# Shaping a minibinder for a Metanogen output domain

The target is a bacterial Metanogen output domain-containing protein, possibly just one domain of it. Its site is a mostly helical surface, approached here by a 65-residue minibinder.

Target sequence: MATEEKKKENLLEMLSYTVFGLAQGMWELFGDSSFATSTTIGDMMVARAEKAAGLEVQGETPDEILTEIVRLSVDELGLMEDGKAVFTGDHITIECDHCKGCTMCNGLQSHGVQPFYCSMFCMASSALREGTGHKNRFLSRKYDEGTKTCTIEIQTMQ

Starting binder: NEEVKELIEMADEIIKKSKNEKAKKLLRRAKSFLEAYAEIDDDDDEGDFLLAPVRAFLEFLKKNQ

Folding the sequences together gives this model.
């Protein structure tokens, strides 16, 4: 007989499979137009994370905003073990260490589904739009199996 | 969980109106998982976080069907 904790873990895993299937279906139906959902996903994720942590994302510059999103993801949500965002011109590189979403993202990318649903991309895109007014374009996501790190590249559109 | 029940209702509305059989199959499967999840009465932040993409996808499908 599974414990209540194990039953909850199993149902959360099944919810993750639901997200996986919907993301794949969205891509099959809409392709690149699926990226229209990324900022909306991000808005909702940031709002839910702020409620859970009892805070508001702060920051005046893109660097400050993304540093806070990374801190929230590591320290308040536990989505990944560590992370950092680097801003170079209009490019942003987000490095994610042991991100819990990587299994899903890797599986989807192996099926040719671009990561419009990636939590870090969605949250970063949302927070930058809210804090700076700039739109953001997904450039790439790469995963290193040896280090369990994900590198996301974003272009800010000023 | 009231948000999960709302999402199940949204999925049903899309299924009833959609003429896209692939979308309907996808949503019926998603609805089944959501129904199982609705039986959990908790304020689990991880579950709430995962519901964000589900809502965004369903809202997009509703508008673009």
């Amino acid at each position: 007989m599974a414990t209540e904790e194990k039953k909850k873990e199993n149902l959360l895993e099944m919810l993750s499979y639901t997200v996986f299937g919907l993301a794949q279906g969205m891509w099959e139906l809409f392709g690149d137009s699926s990226f229209a959902t990324s900022t909306t996903i991000g808005d909702m994720m940031v709002a839910r994370a702020e409620k859970a942590a009892g805070l508001e994302v702060q920051g005046e510059t893109p660097d400050e905003i993304l540093t806070e999103i990374v801190r929230l993801s590591v320290d308040e949500l536990g989505l990944m073990e560590d992370g950092k965002a680097v801003f170079t011109g209009d490019h942003i590189t987000i490095e994610c260490d042991h991100c819990k979403g990587c299994t899903m993202c890797n599986g989807l990318q192996s099926h040719g589904v671009q990561p419009f649903y990636c939590s870090m991309f969605c949250m970063a895109s949302s927070a930058l739009r809210e804090g700076t007014g700039h739109k953001n374009r997904f450039l790439s996501r790469k995963y290193d199996e040896g280090t369990k790190t994900c590198t996301i590249e974003i272009q800010t559109m000023q | 969980n009231e948000e999960v029940k709302e999402l199940i209702e949204m999925a049903d509305e899309i299924i009833k109106k959609s003429k896209n059989e692939k979308a309907k199959k996808l949503l019926r499967r998603a609805k089944s998982f959501l129904e199982a999840y609705a039986e959990i009465d908790d304020d689990d932040d991880e579950g709430d976080f995962l519901l964000a993409p589900v809502r965004a996808f369903l809202e997009f499908l509703k508008k673009n069907q």

All structures here are computed, as is every verdict on whether binding rises, falls or holds. Each step is compared with the reference, the best design so far. Replacements are always in the binder.

## Helix 3 and the loop before it

Step 1. What does P53H do in the middle of helix 3?

Result: It is disfavored by the calculation. Proline packs against target V19, I41 and M45. Histidine keeps the first two and reaches Y117, hydrogen-bonding to its backbone, but gives up M45. In this setting, the polar bond apparently does not repay the altered packing.

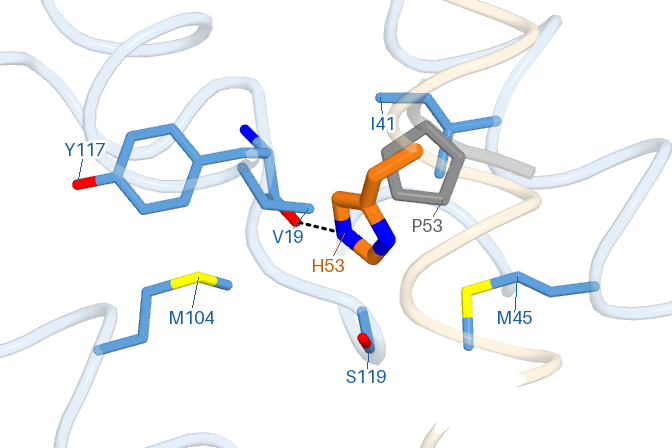
P53H is shown with the old side chain gray, the new one orange, and target residues including V19, I41, M45 and Y117 blue. Throughout, dashed lines are the polar contacts of just the one model drawn; the discussion ignores those that don't recur across predictions.

Step 2. How does I40V/L51A fare, shortening a side chain in both the loop and helix 3?

Result: The pair is far inferior by the score. V40 still meets target L11, but A51 only grazes target L15, which binder Y37 also loses. Thinner hydrophobic cover over this leucine is a plausible cost.

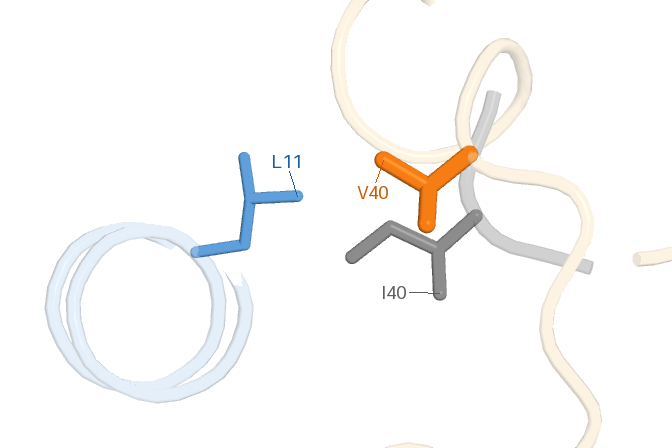
I40V is shown beside target L11.

Step 3. What about L50V/N64V, in helix 3 and the tail?

Result: The calculation strongly disfavors it. V50 retains target L15, and V64 settles against target F30. Elsewhere some packing forms, but binder Y37 leaves target L11, V54 leaves target L22, and E3 loses its salt bridge to target R48. These wider shifts may outweigh the gains.

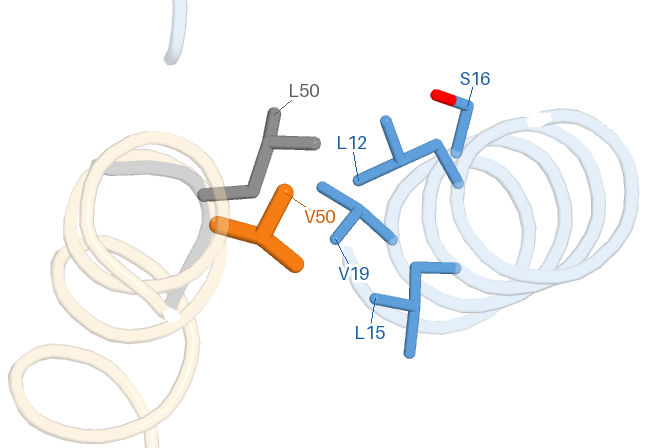
L50V is shown with target L12, L15, S16 and V19.

Step 4. How does the interface respond to D44E/A56W?

Result: This design is far inferior by the score. Originally D44 forms a salt bridge with target K8, and A56 rests on target I41. The variant cannot be placed reliably, so crowding by the large tryptophan is only a guess.

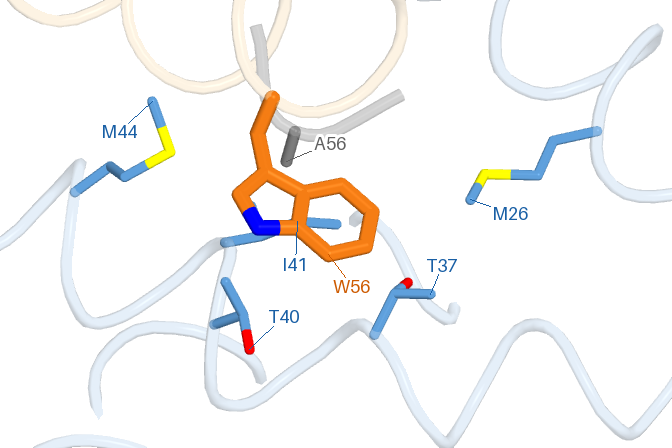
A56W is shown with target M26, T37, T40, I41 and M44.

## Helix 2 and its neighbors

Step 5. Does A23I, early in helix 2, make a difference?

Result: It is favored by the calculation and becomes the reference. Both alanine and isoleucine merely brush target L29, so the contacts do not explain the gain.

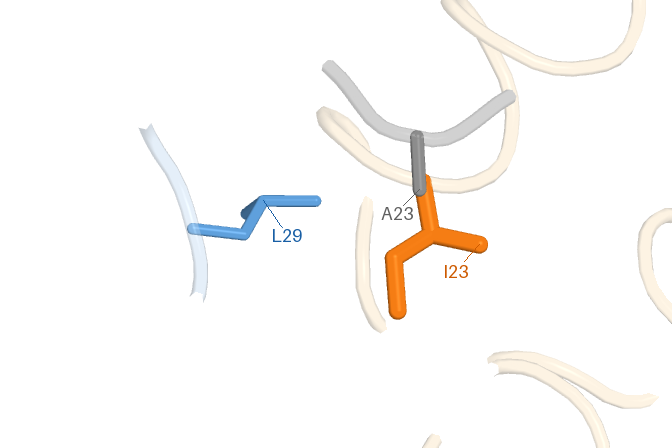
A23I is shown near target L29.

Step 6. What follows from I23L/E46N/F57H?

Result: By the score, the trio is much inferior. L23 packs against target L29, but binder K22 loses that contact and N46 withdraws from target L12. H57 keeps target L22, M26 and F116 while dropping A23, T37 and I41. A smaller, more polar ring probably fills this hydrophobic hollow poorly, though its effect is not isolated.

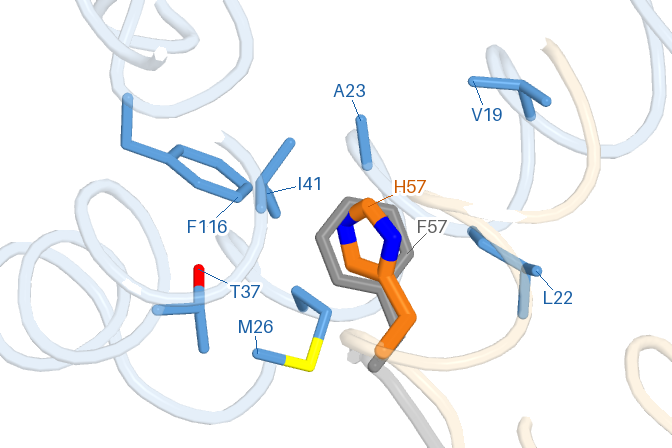
F57H is shown with target L22, A23, M26, T37, I41 and F116.

Step 7. What happens midway along helix 2 with A30I?

Result: The replacement is strongly disfavored by the calculation. Alanine sits against target L22. Isoleucine adds target T18, but binder L26 loses target G25. The branched side chain may wedge closely packed helices apart.

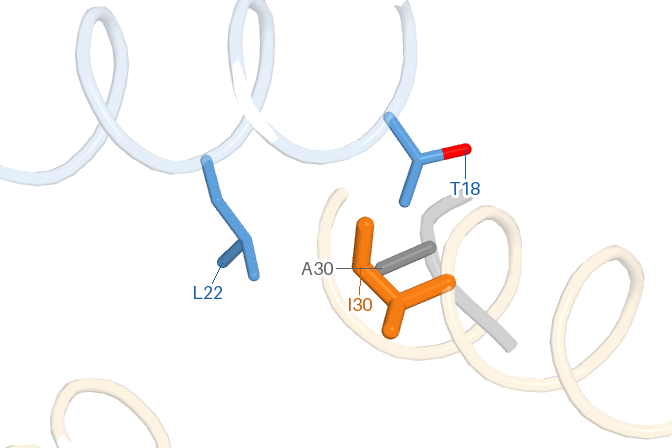
A30I is shown with target T18 and L22.

Step 8. How does A36I/E59D compare?

Result: The score is about level, and the reference stays. Position 36 trades a glancing contact with target L11 for packing on M14. Position 59, already marginal, slips from target T40 and still skims M44. These may be tolerant edge positions, or the effects may cancel.

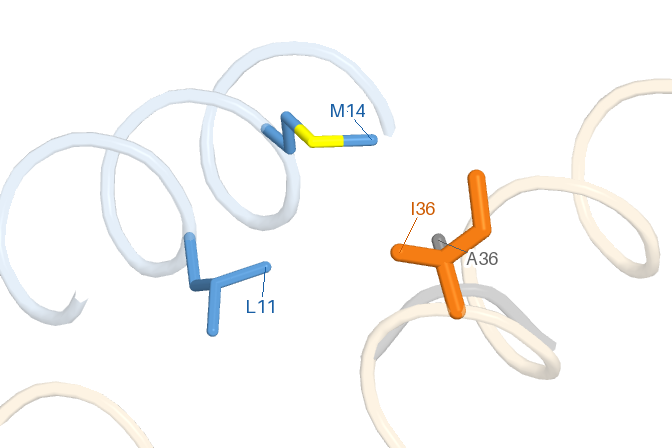
A36I is shown with target L11 and M14.

Step 9. What does the charge reversal E39K bring?

Result: The calculation is essentially indifferent, and the replacement is not kept. Neither side chain touches the target consistently, which probably explains why charge matters little here.

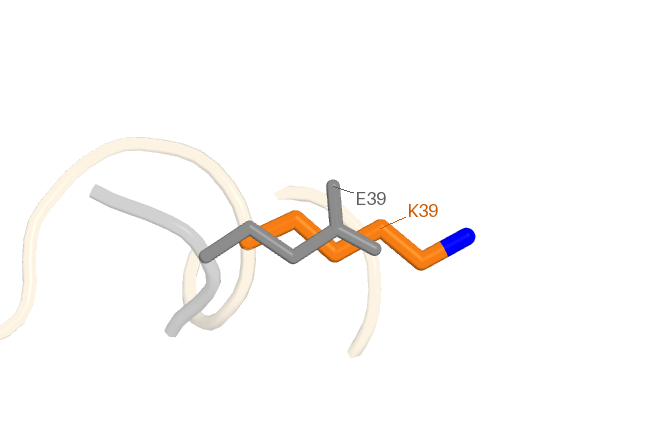
E39K is shown with no target residue close enough to draw.

## The far half of helix 3

Step 10. Where does P53D/A56Y leave the design?

Result: It is far inferior by the score. D53 hydrogen-bonds to target Y117 but abandons V19, I41 and M45. Y56 adds target T37 and M44 to alanine's T40 and I41, while binder F49 loses target M45 and L77. A charge in nonpolar surroundings, or a bulky ring displacing the helix, could be responsible.

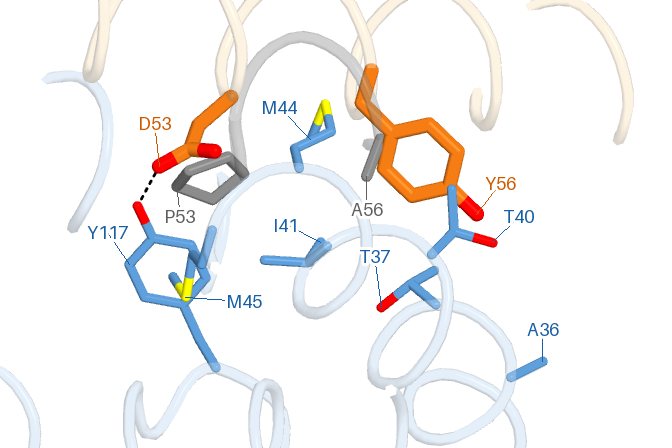
A56Y and P53D are shown with target T37, T40, I41, M44, M45 and Y117.

Step 11. What is the effect of D44N/F60V?

Result: The calculation disfavors it heavily. Position 44 touches the target only lightly before and after. V60 keeps phenylalanine's partners, target M26, F30 and T37, yet binder A56 loses target T40 and F57 loses T37. The smaller side chain may seat this end of the helix less well.

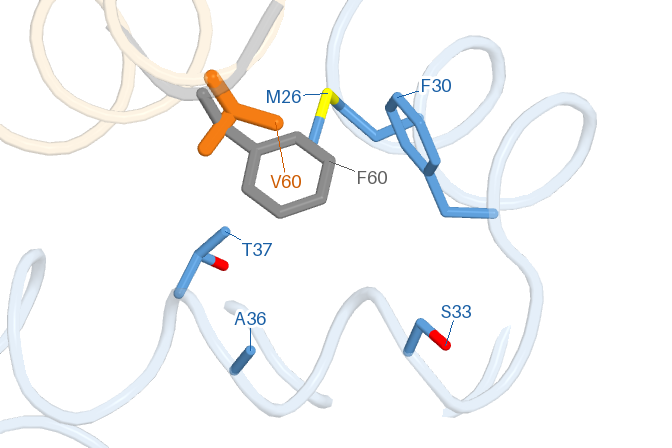
F60V is shown with target M26, F30, S33, A36 and T37.

Step 12. And L27F/G47R/F60Q, spanning both helices?

Result: This set is much inferior by the score. Its placement is too uncertain to read contacts from. Two positions that scarcely reach the target gain bulk, and a polar amide replaces the ring lying on target M26 and F30. Any of these could contribute.

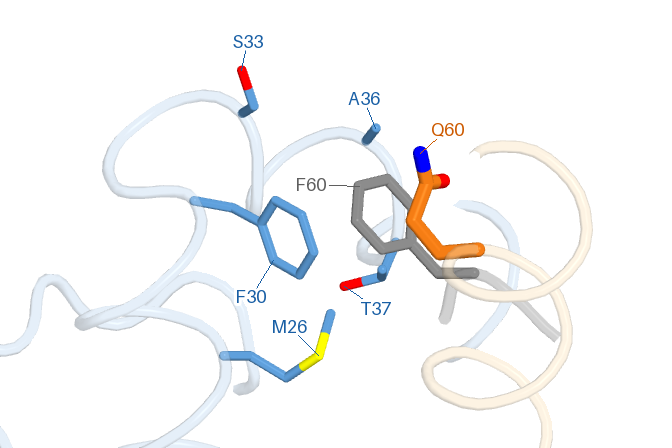
F60Q is shown with target M26, F30, S33, A36 and T37.

## Across both contacting helices

Step 13. What comes of K22R/R29L/P53H?

Result: The combination is superior by the score, and all three replacements enter the reference. R22 keeps lysine's contact with target L29 and adds a hydrogen bond to the backbone of target E28. Binder position 29, previously without a steady partner, now packs on target T18, G21 and L22. H53 again bonds to the backbone of target Y117, while several other contacts shift.

Since P53H alone is disfavored in step 1, the gain probably depends on the helix 2 replacements, possibly cooperating with histidine.

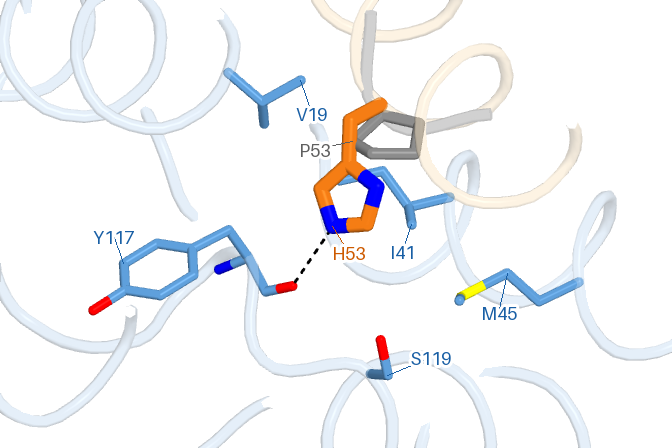
P53H is shown with target V19, I41, M45, Y117 and S119.

Step 14. How is E39K/L50Y/A52S judged?

Result: It is strongly disfavored by the calculation. K39 has no lasting contact, and S52 stays on target M44 as alanine did. Y50 adds target L12 and M104 to leucine's L15, S16 and V19. However, binder L29 loses target T18 and G21, and L26 loses target M26, suggesting that helix 2 is unseated.

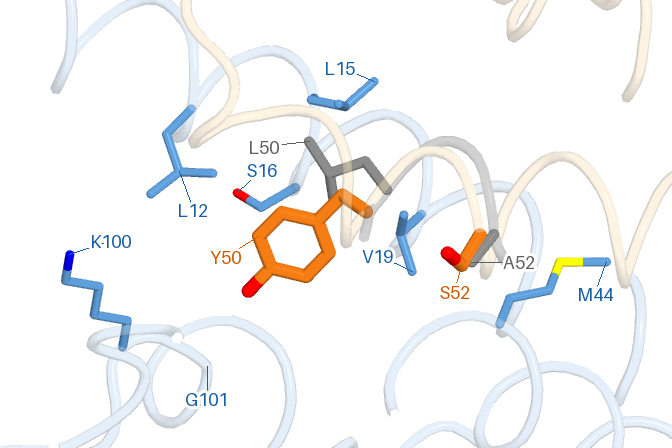
L50Y and A52S are shown with target L12, L15, S16, V19 and M44.

Step 15. What does E35R/D48Q do?

Result: The calculation favors the pair, which joins the reference. Position 35 has no steady target partner either way. Binder Q48 still packs against target R48 but lacks aspartate's salt bridge. The contacts leave the gain unexplained, though that bridge appears dispensable.

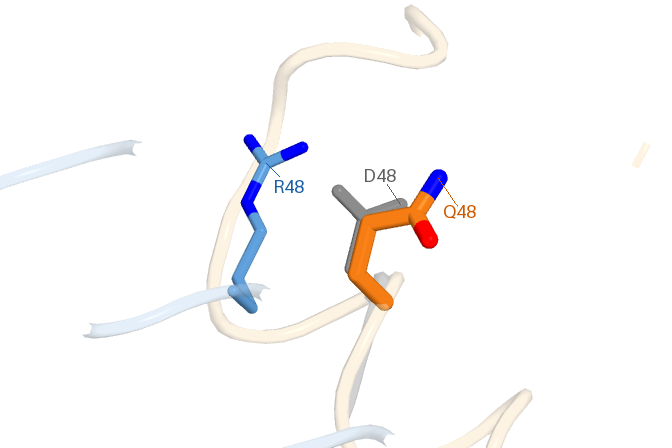
D48Q is shown beside target R48.

Step 16. What about A52S/F57Y, which adds two hydroxyl groups?

Result: It is inferior by the score. S52 remains on target M44, and Y57 adds target I41 to phenylalanine's partners. Binder R22 gains a salt bridge to target E28, but the same L26 and L29 contacts disappear as in step 14. Both steps include A52S, making it a suspect, although it is never tried alone.

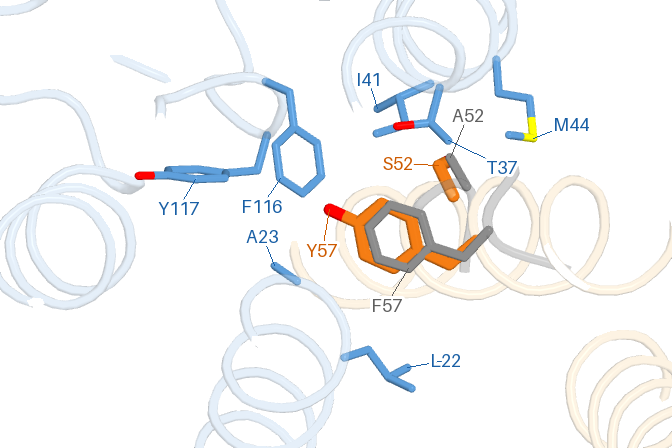
F57Y and A52S are shown with target L22, A23, T37, I41, M44 and F116.

## What the target wants

The best design comes from step 15 and carries K22R/A23I/R29L/E35R/D48Q/P53H. It is far superior to the start by the score, with a confidently predicted interface.

Final binder: NEEVKELIEMADEIIKKSKNERIKKLLRLAKSFLRAYAEIDDDDDEGQFLLAHVRAFLEFLKKNQ

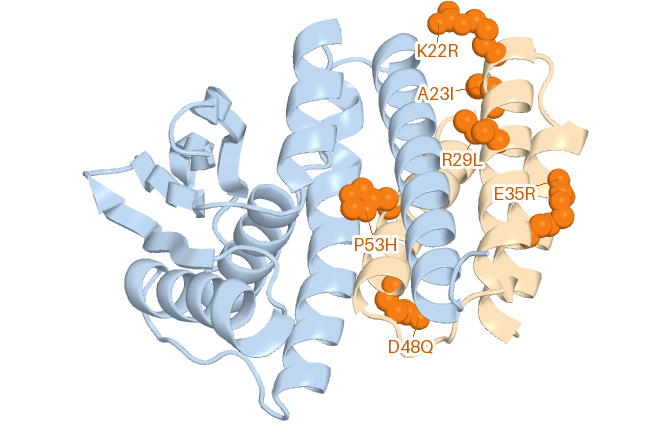
The final complex is shown with the target pale blue, the binder pale orange, and side chains that differ from the start as orange spheres.

The predictions favor broad, closely fitted hydrophobic packing. On binder helix 2, L26, L29 and F33 cover the target helix from L15 to M26, with I40 beside target L11. On helix 3, F49 lies on target M45 and L77, and L50 on L15 and V19. The nonpolar side chains of F57, F60 and L61 surround target M26.

Isoleucine is favored at binder position 23, and alanine at 30. Alanine also looks the safer choice at 52 and 56, although that evidence comes from combined replacements. H53, bonded to the backbone of target Y117, is supported only alongside R22 and L29. At the rim, binder D44 and D45 pair with target K8 and R48, while position 48 needs no negative charge.

The predictions argue against crowding the small positions, trimming the hydrophobic ones, or making the rings at 57 and 60 polar. An added contact is worth weighing against whatever packing it displaces.